The target is an Rx N-terminal domain-containing protein from rice (Oryza), possibly just one domain of it: MMNEAEREAVAIQLGWISDLLADTERLIASNRGYARDLLESIDDDTCPFTFAEIQDEIRDLRESRAVDAALDGIKEMLDDVRAILTRASSHGASSRSCN

Our starting point is an 87-residue minibinder: MRELLSEYEEVDEDEKLRIRLFKDEEGRYRIEIVYKDEEERRKEVESSDLKEVIEKAYEAAKEFGDDAVLVEAKVFLYKAYFKVLNR

In silico complex, binder last:
């Protein structure tokens, strides 16, 4: 059974995970929008880039550092939530941090 | 006198993002954010409540106008909350 402090920490962390997921979805959508605009410029014969430059632009969008950081951060935050839940389910004597 | 509780710094060829979380002897939290690309920009926020100072920090980071930077800052800030609570 979780105490009040543990329940509050889990609620806050899950809210922030949701916020980061929403941010990640927006970044991905923005990157796809740029890729779509780039493809339209090719179809319209207005693209300022060479084919090799286009490939580099698309690869950079797909490998976004910020998206990777967010997904890694979400994994760590979920691990923190699981740690709280595991400690709460043990019910026995616990090794709690004094800080 | 201020105690540094957590710190993030990413520096590459053209950019620097540094975030530091402090706590003073009176229990107030302070977050300093430095973002440098062509210009160096700074934000500082404080609050006696840890959740509030983190929320103020990411609101301040929105003013940099770079969604990727904001996401990177949020990742650190949100992880720092949990780490500080478990100290």
């Amino acid at each position: 059974m979780m105490n009040e402090a543990e329940r509050e920490a889990v609620a806050i962390q899950l809210g922030w995970i949701s916020d980061l997921l929403a941010d990640t979805e927006r970044l991905i959508a923005s990157n796809r929008g740029y890729a779509r605009d780039l493809l339209e410029s090719i179809d319209d014969d207005t693209c300022p880039f060479t084919f090799a430059e286009i490939q580099d632009e698309i690869r950079d969008l797909r490998e976004s550092r910020a998206v990777d950081a967010a997904l890694d951060g979400i994994k760590e935050m979920l691990d923190d939530v699981r740690a709280i839940l595991t400690r709460a389910s043990s019910h026995g004597a616990s090794s709690r941090s004094c800080n | 006198m201020r105690e540094l509780l957590s710190e993030y710094e990413e520096v590459d060829e053209d950019e620097k993002l540094r975030i530091r979380l402090f706590k003073d002897e009176e229990g107030r939290y302070r977050i300093e954010i430095v973002y440098k690309d062509e210009e160096e920009r700074r934000k500082e926020v404080e609050s006696s409540d840890l959740k509030e100072v983190i929320e103020k920090a990411y609101e301040a980071a929105k003013e940099f106008g770079d969604d990727a930077v904001l996401v990177e800052a949020k990742v650190f800030l949100y992880k720092a909350y949990f780490k500080v609570l478990n100290r």

The site is helical. The target offers a hydrophobic stretch that includes Ile12, Trp16, Leu20, Ala66, Ala69, Ala70 and Met77, bordered by charges such as Asp19, Asp23, Arg65, Glu76 and Asp80. The binder meets it mainly with its second helix.

Every structure here is predicted, and every verdict on binding is computed from those structures rather than measured. Each round changes the binder's best version so far, which I call the reference.

## Round 1

We begin with Ile54→Gln/Tyr78→Lys/Arg87→Thr. Ile54 and Tyr78 lie against the target's Trp16, and Tyr78 also reaches Leu20 and Met77 and hydrogen-bonds to Asp19. Arg87 has no steady partner. The predicted consequence is greatly weakened binding. No reliable pose emerges, perhaps because polar side chains cover this hydrophobic patch poorly.

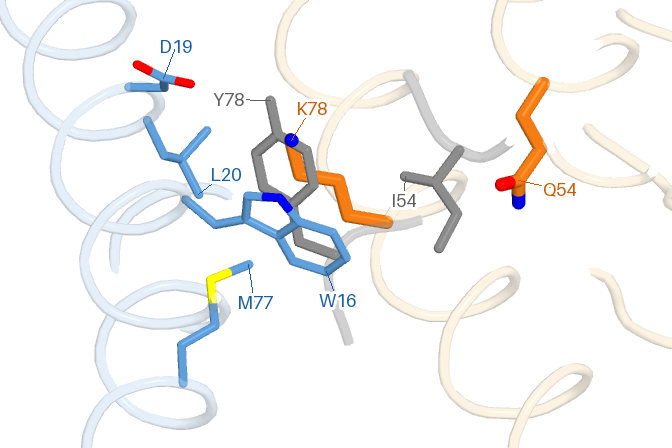
Tyr78→Lys and Ile54→Gln near target Trp16, Asp19, Leu20 and Met77, with old side chains gray, new ones orange and target residues blue. Dashes in these pictures mark polar contacts in a single prediction; the discussion ignores those that don't recur across predictions.

## Round 2

Next comes Ala68→Val/Val71→Ile/Phe82→Leu. Val71 rests on the target's Leu27 and Ala66, which Ala68 only grazes, while Phe82 meets Gln13, Asp80 and Ile84. The combination severely compromises predicted affinity. Without a trustworthy pose, we cannot single out a cause.

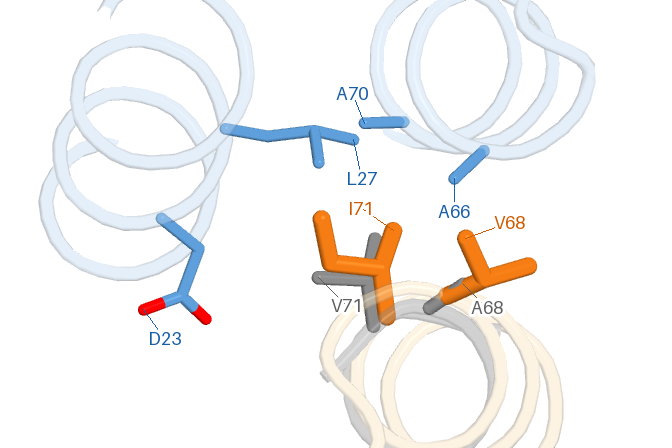
Val71→Ile and Ala68→Val beside target Asp23, Leu27, Ala66 and Ala70.

## Round 3

Now take Lys51→Arg/Phe82→Glu/Asn86→Leu. Lys51 touches the target's Ile12 and Trp16, Phe82 sits as before, and Asn86 has no stable contact. Compared with the reference, this produces much looser modelled binding. Arg51 keeps only Ile12, and Leu86 skims Ile84. Glu82 hydrogen-bonds to Gln13 but lies near Asp80, where like charges may repel.

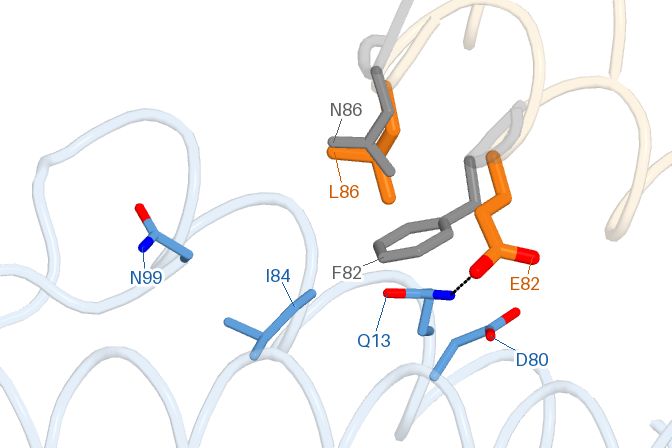
Phe82→Glu and Asn86→Leu with target Gln13, Asp80 and Ile84.

## Round 4

Here is Phe82→Gln alone, replacing the ring against the target's Gln13, Asp80 and Ile84. This helps predicted binding, and it becomes the reference. Gln82 hydrogen-bonds to Gln13, suggesting that a neutral amide suits this polar edge. Other contacts shift too: binder Tyr58 gains Trp16, while binder Lys51 loses it.

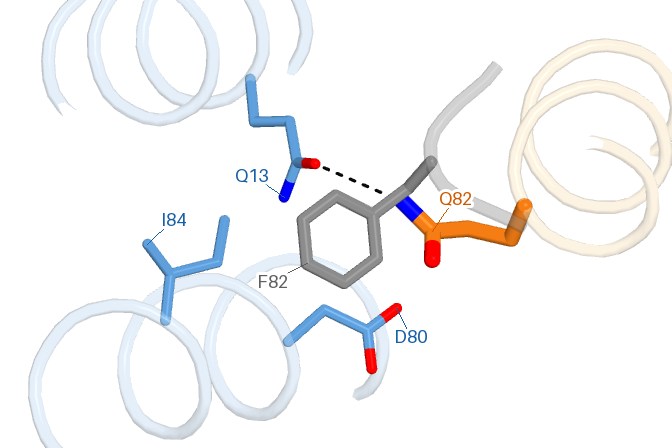
Phe82→Gln among target Gln13, Asp80 and Ile84.

## Round 5

Val71→Ser alters a residue now nestled among the target's Leu20, Asp23, Ala66 and Ala70. As I read the prediction, it is a major loss for binding. No dependable pose remains. Serine is probably too small and polar to stand in for valine here.

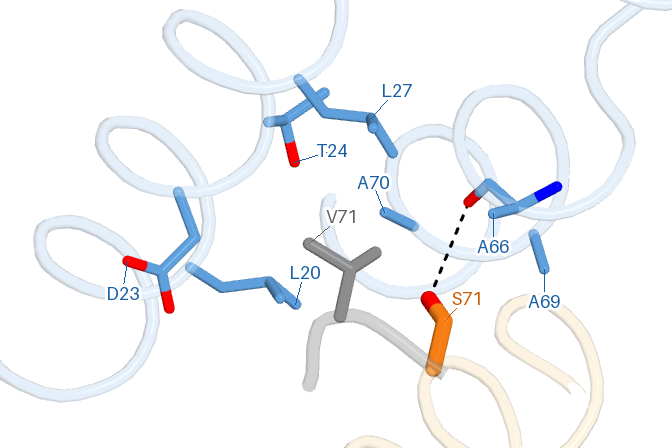
Val71→Ser facing target Leu20, Asp23, Ala66 and Ala70.

## Round 6

Gln82→His replaces the amide bonded to the target's Gln13. The computed result is far weaker binding. His82 bonds to Asp80 instead, and binder Val71 slips off Leu20 and Ala70. Polarity alone seems insufficient, and glutamine's flexible reach may matter.

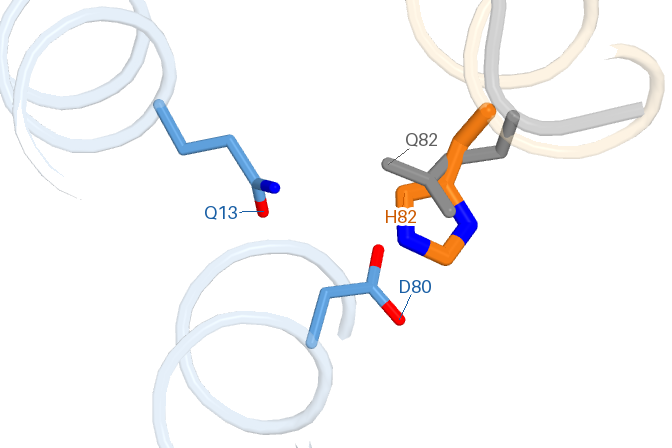
Gln82→His with target Gln13 and Asp80.

## Round 7

Glu55→Ile changes a first-helix residue lying against the target's Trp16. This compromises predicted affinity. Ile55 finds no lasting partner, and binder Lys51 loses Ile12. A shorter, branched side chain may fail to reach the tryptophan, however hydrophobic it is.

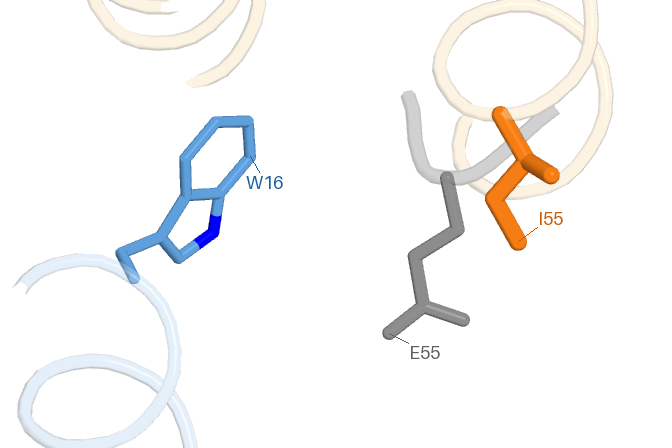
Glu55→Ile near target Trp16.

## Round 8

Glu10→Asp shortens a strand residue that just brushes the target's Arg65. Modelled binding comes out looser than the reference's. Asp10 forms a salt bridge with Arg65, but binder Glu72 loses its own. That looks like a swap of partners, though it does not fully explain the decline.

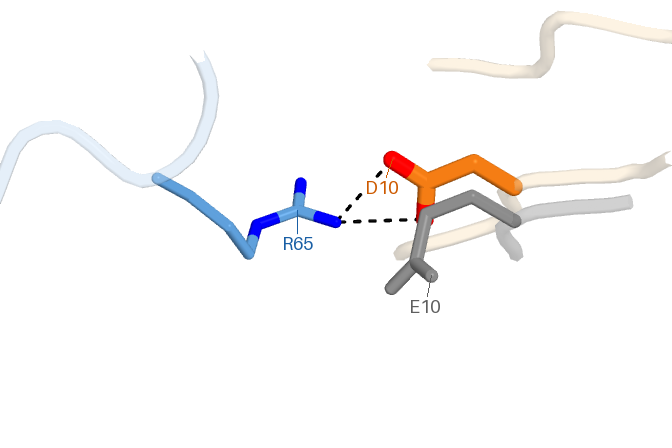
Glu10→Asp beside target Arg65.

## Round 9

Consider Asp12→His/Glu15→Leu/Glu55→Val. Asp12 pairs with the target's Arg65, Glu15 grazes it, and Glu55 touches Trp16. Together these hurt predicted binding badly. His12 scarcely reaches Arg65, the other two touch nothing steadily, and binder Glu72 loses its bridge too. Leaving the arginine without acidic partners plausibly contributes.

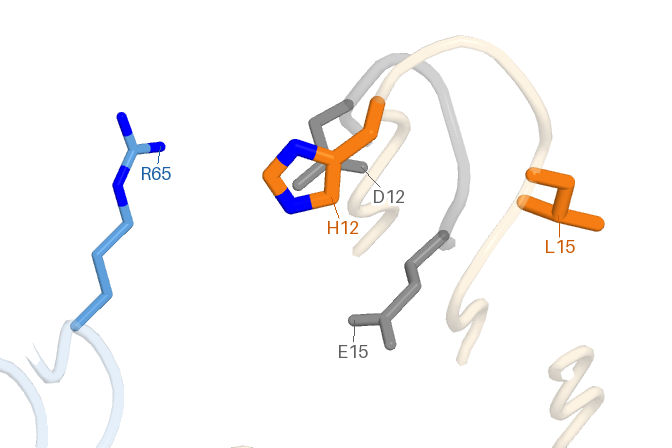
Asp12→His and Glu15→Leu near target Arg65.

## Round 10

We turn to Tyr58→Ile/Ala68→Val/Glu72→Tyr. Tyr58 touches the target's Trp16, Ala68 touches Leu27, and Glu72 bridges to Arg65 while resting on Ala66. I read this as a predicted gain, and it becomes the reference, carrying Gln82 along.

Ile58 leaves the interface, but Val68 settles against the target's Arg62, Glu63 and Ala66, and Tyr72 covers Ala66 and Ala69. Binder Glu15 and Asp66 both form salt bridges with Arg62, and binder Lys51 regains Trp16. Covering the alanines and pairing the arginine may explain the gain, though no single change can take the credit.

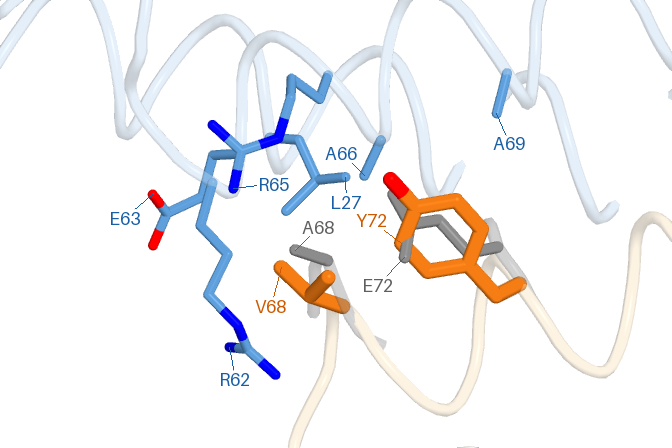
Glu72→Tyr and Ala68→Val with target Arg62, Glu63, Arg65, Ala66 and Ala69.

## Round 11

In Asp67→Glu/Tyr81→Trp/Asn86→Arg, only Tyr81 starts with steady contacts, on the target's Ile12 and Trp16. The predicted consequence is roughly preserved binding, and the reference stays. Trp81 adds Ala9 and Gln13. Glu67 bridges to target Arg26 but approaches Asp23, while Arg86 bridges to target Asp80 but approaches target Arg87. Attraction and repulsion may cancel.

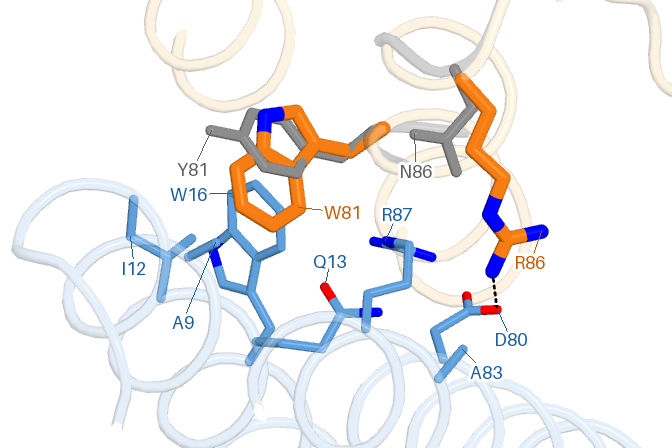
Tyr81→Trp and Asn86→Arg with target Ala9, Ile12, Gln13, Trp16, Asp80 and Arg87.

## Round 12

Next is Glu15→Asp/Val68→Tyr/Val71→Asp. Glu15 pairs with the target's Arg62, Val68 contacts Arg62, Glu63 and Ala66, and Val71 meets Asp23 and Ala66. The changes sharply reduce expected affinity. Both salt bridges to Arg62 vanish, Tyr68 shifts toward Leu27 and Asn31, and Asp71 sits near Asp23. The lost bridges and the like charges are plausible costs.

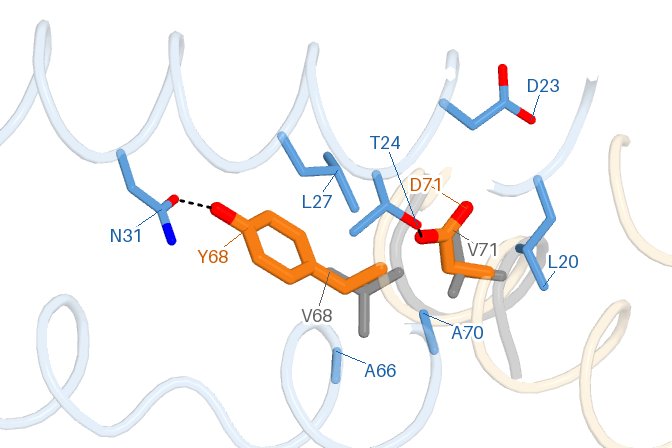
Val71→Asp and Val68→Tyr with target Asp23, Leu27, Asn31 and Ala66.

## Round 13

Now we have Tyr35→Arg/Lys51→Glu/Tyr81→Phe. Tyr35 grazes the target's Arg62, while Lys51 and Tyr81 both lean on Ile12 and Trp16. Against the reference, predicted binding is far looser, with no credible pose. The altered charges could be responsible, but there are no contacts to confirm it.

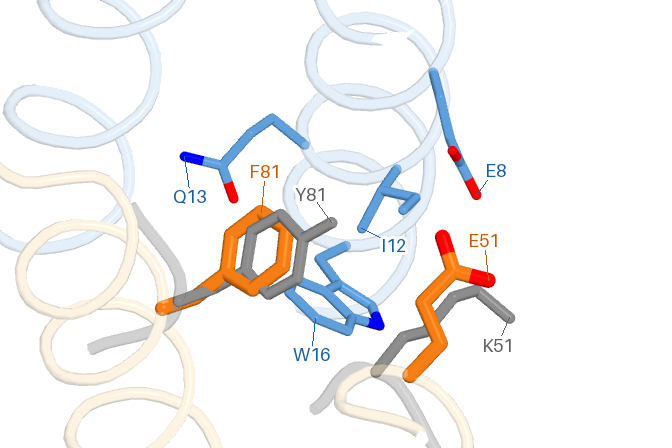
Tyr81→Phe and Lys51→Glu, laid onto the reference pose, near target Glu8, Ile12 and Trp16.

## Round 14

Take Glu55→Val/Tyr78→Trp/Lys79→Asn. Glu55 now only skims the target's Trp16, Tyr78 holds Trp16, Asp19, Leu20 and Met77, and Lys79 pairs with Glu76. This greatly hurts modelled binding and leaves the pose uncertain. Asparagine cannot form that salt bridge, and tryptophan lacks tyrosine's hydroxyl, so either could contribute.

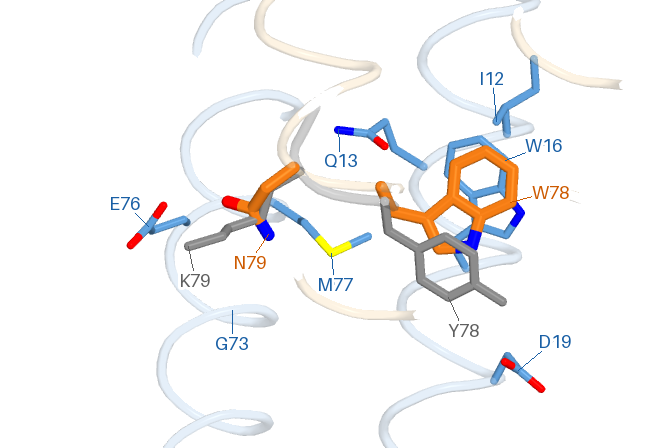
Tyr78→Trp and Lys79→Asn, laid onto the reference pose, near target Trp16, Asp19, Glu76 and Met77.

## Round 15

With Ile54→Trp/Val68→Met/Tyr78→Ser, two residues touching the target's Trp16 change, along with the valine against Arg62, Glu63 and Ala66. I see a large predicted loss. The model finds no convincing placement. Serine would leave much of tyrosine's space empty, although the other changes may matter too.

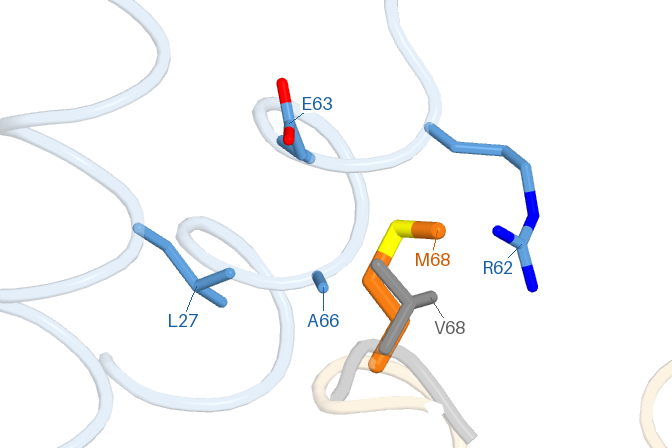
Val68→Met beside target Leu27, Arg62, Glu63 and Ala66.

## Round 16

Consider Val69→Ile/Val75→Ile/Tyr78→Trp. Val69 brushes the target's Arg62, Val75 rests on Leu20 and Ala70, and Tyr78 spans Trp16, Asp19, Leu20 and Met77. The computed consequence is weakened binding. Ile69 stays marginal and Ile75 adds Ala69, but Trp78 loses Leu20 and the hydrogen bond to Asp19. Tyrosine's particular shape and hydroxyl seem to suit this spot.

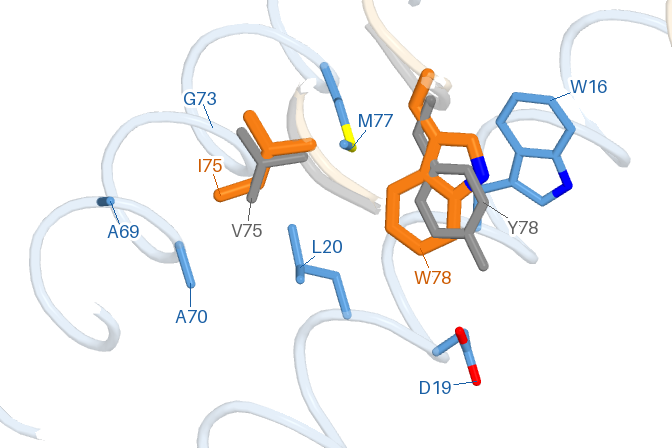
Tyr78→Trp and Val75→Ile with target Trp16, Asp19, Leu20, Ala69, Ala70 and Met77.

## The design and its target

The best design comes from round 10 and carries Tyr58→Ile/Ala68→Val/Glu72→Tyr/Phe82→Gln. Its interface is confidently modelled, and its predicted binding is far better than the start's: MRELLSEYEEVDEDEKLRIRLFKDEEGRYRIEIVYKDEEERRKEVESSDLKEVIEKAIEAAKEFGDDVVLVYAKVFLYKAYQKVLNR

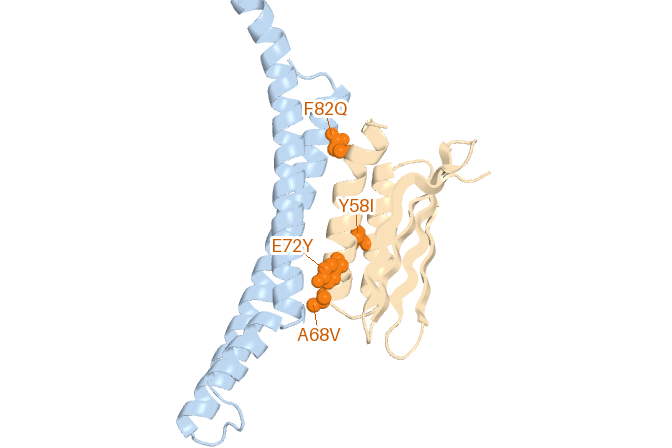
The final complex, with the target pale blue, the binder pale orange and side chains that differ from the start as orange spheres.

So what does this target want? The predictions favor covering its Trp16 with binder Lys51, Ile54, Tyr78 and Tyr81, with Tyr78 also bonding to Asp19. They favor valines at binder positions 68, 71 and 75, and tyrosine at 72, over the alanine-rich surface. Around the rim, they favor complementary charges: binder Glu15 and Asp66 for target Arg62, binder Lys74 for Asp19 and Asp23, and binder Lys79 for Glu76. At binder position 82 they prefer glutamine, which ends up resting against Gln13 and Asp80 without its earlier hydrogen bond.

They argue against serine at 71, histidine at 82 and isoleucine at 55, each tested alone. On evidence from combined changes, they also discourage replacing Tyr78, stripping acidic partners from the target's arginines, or placing acids beside its Asp23 and Asp80.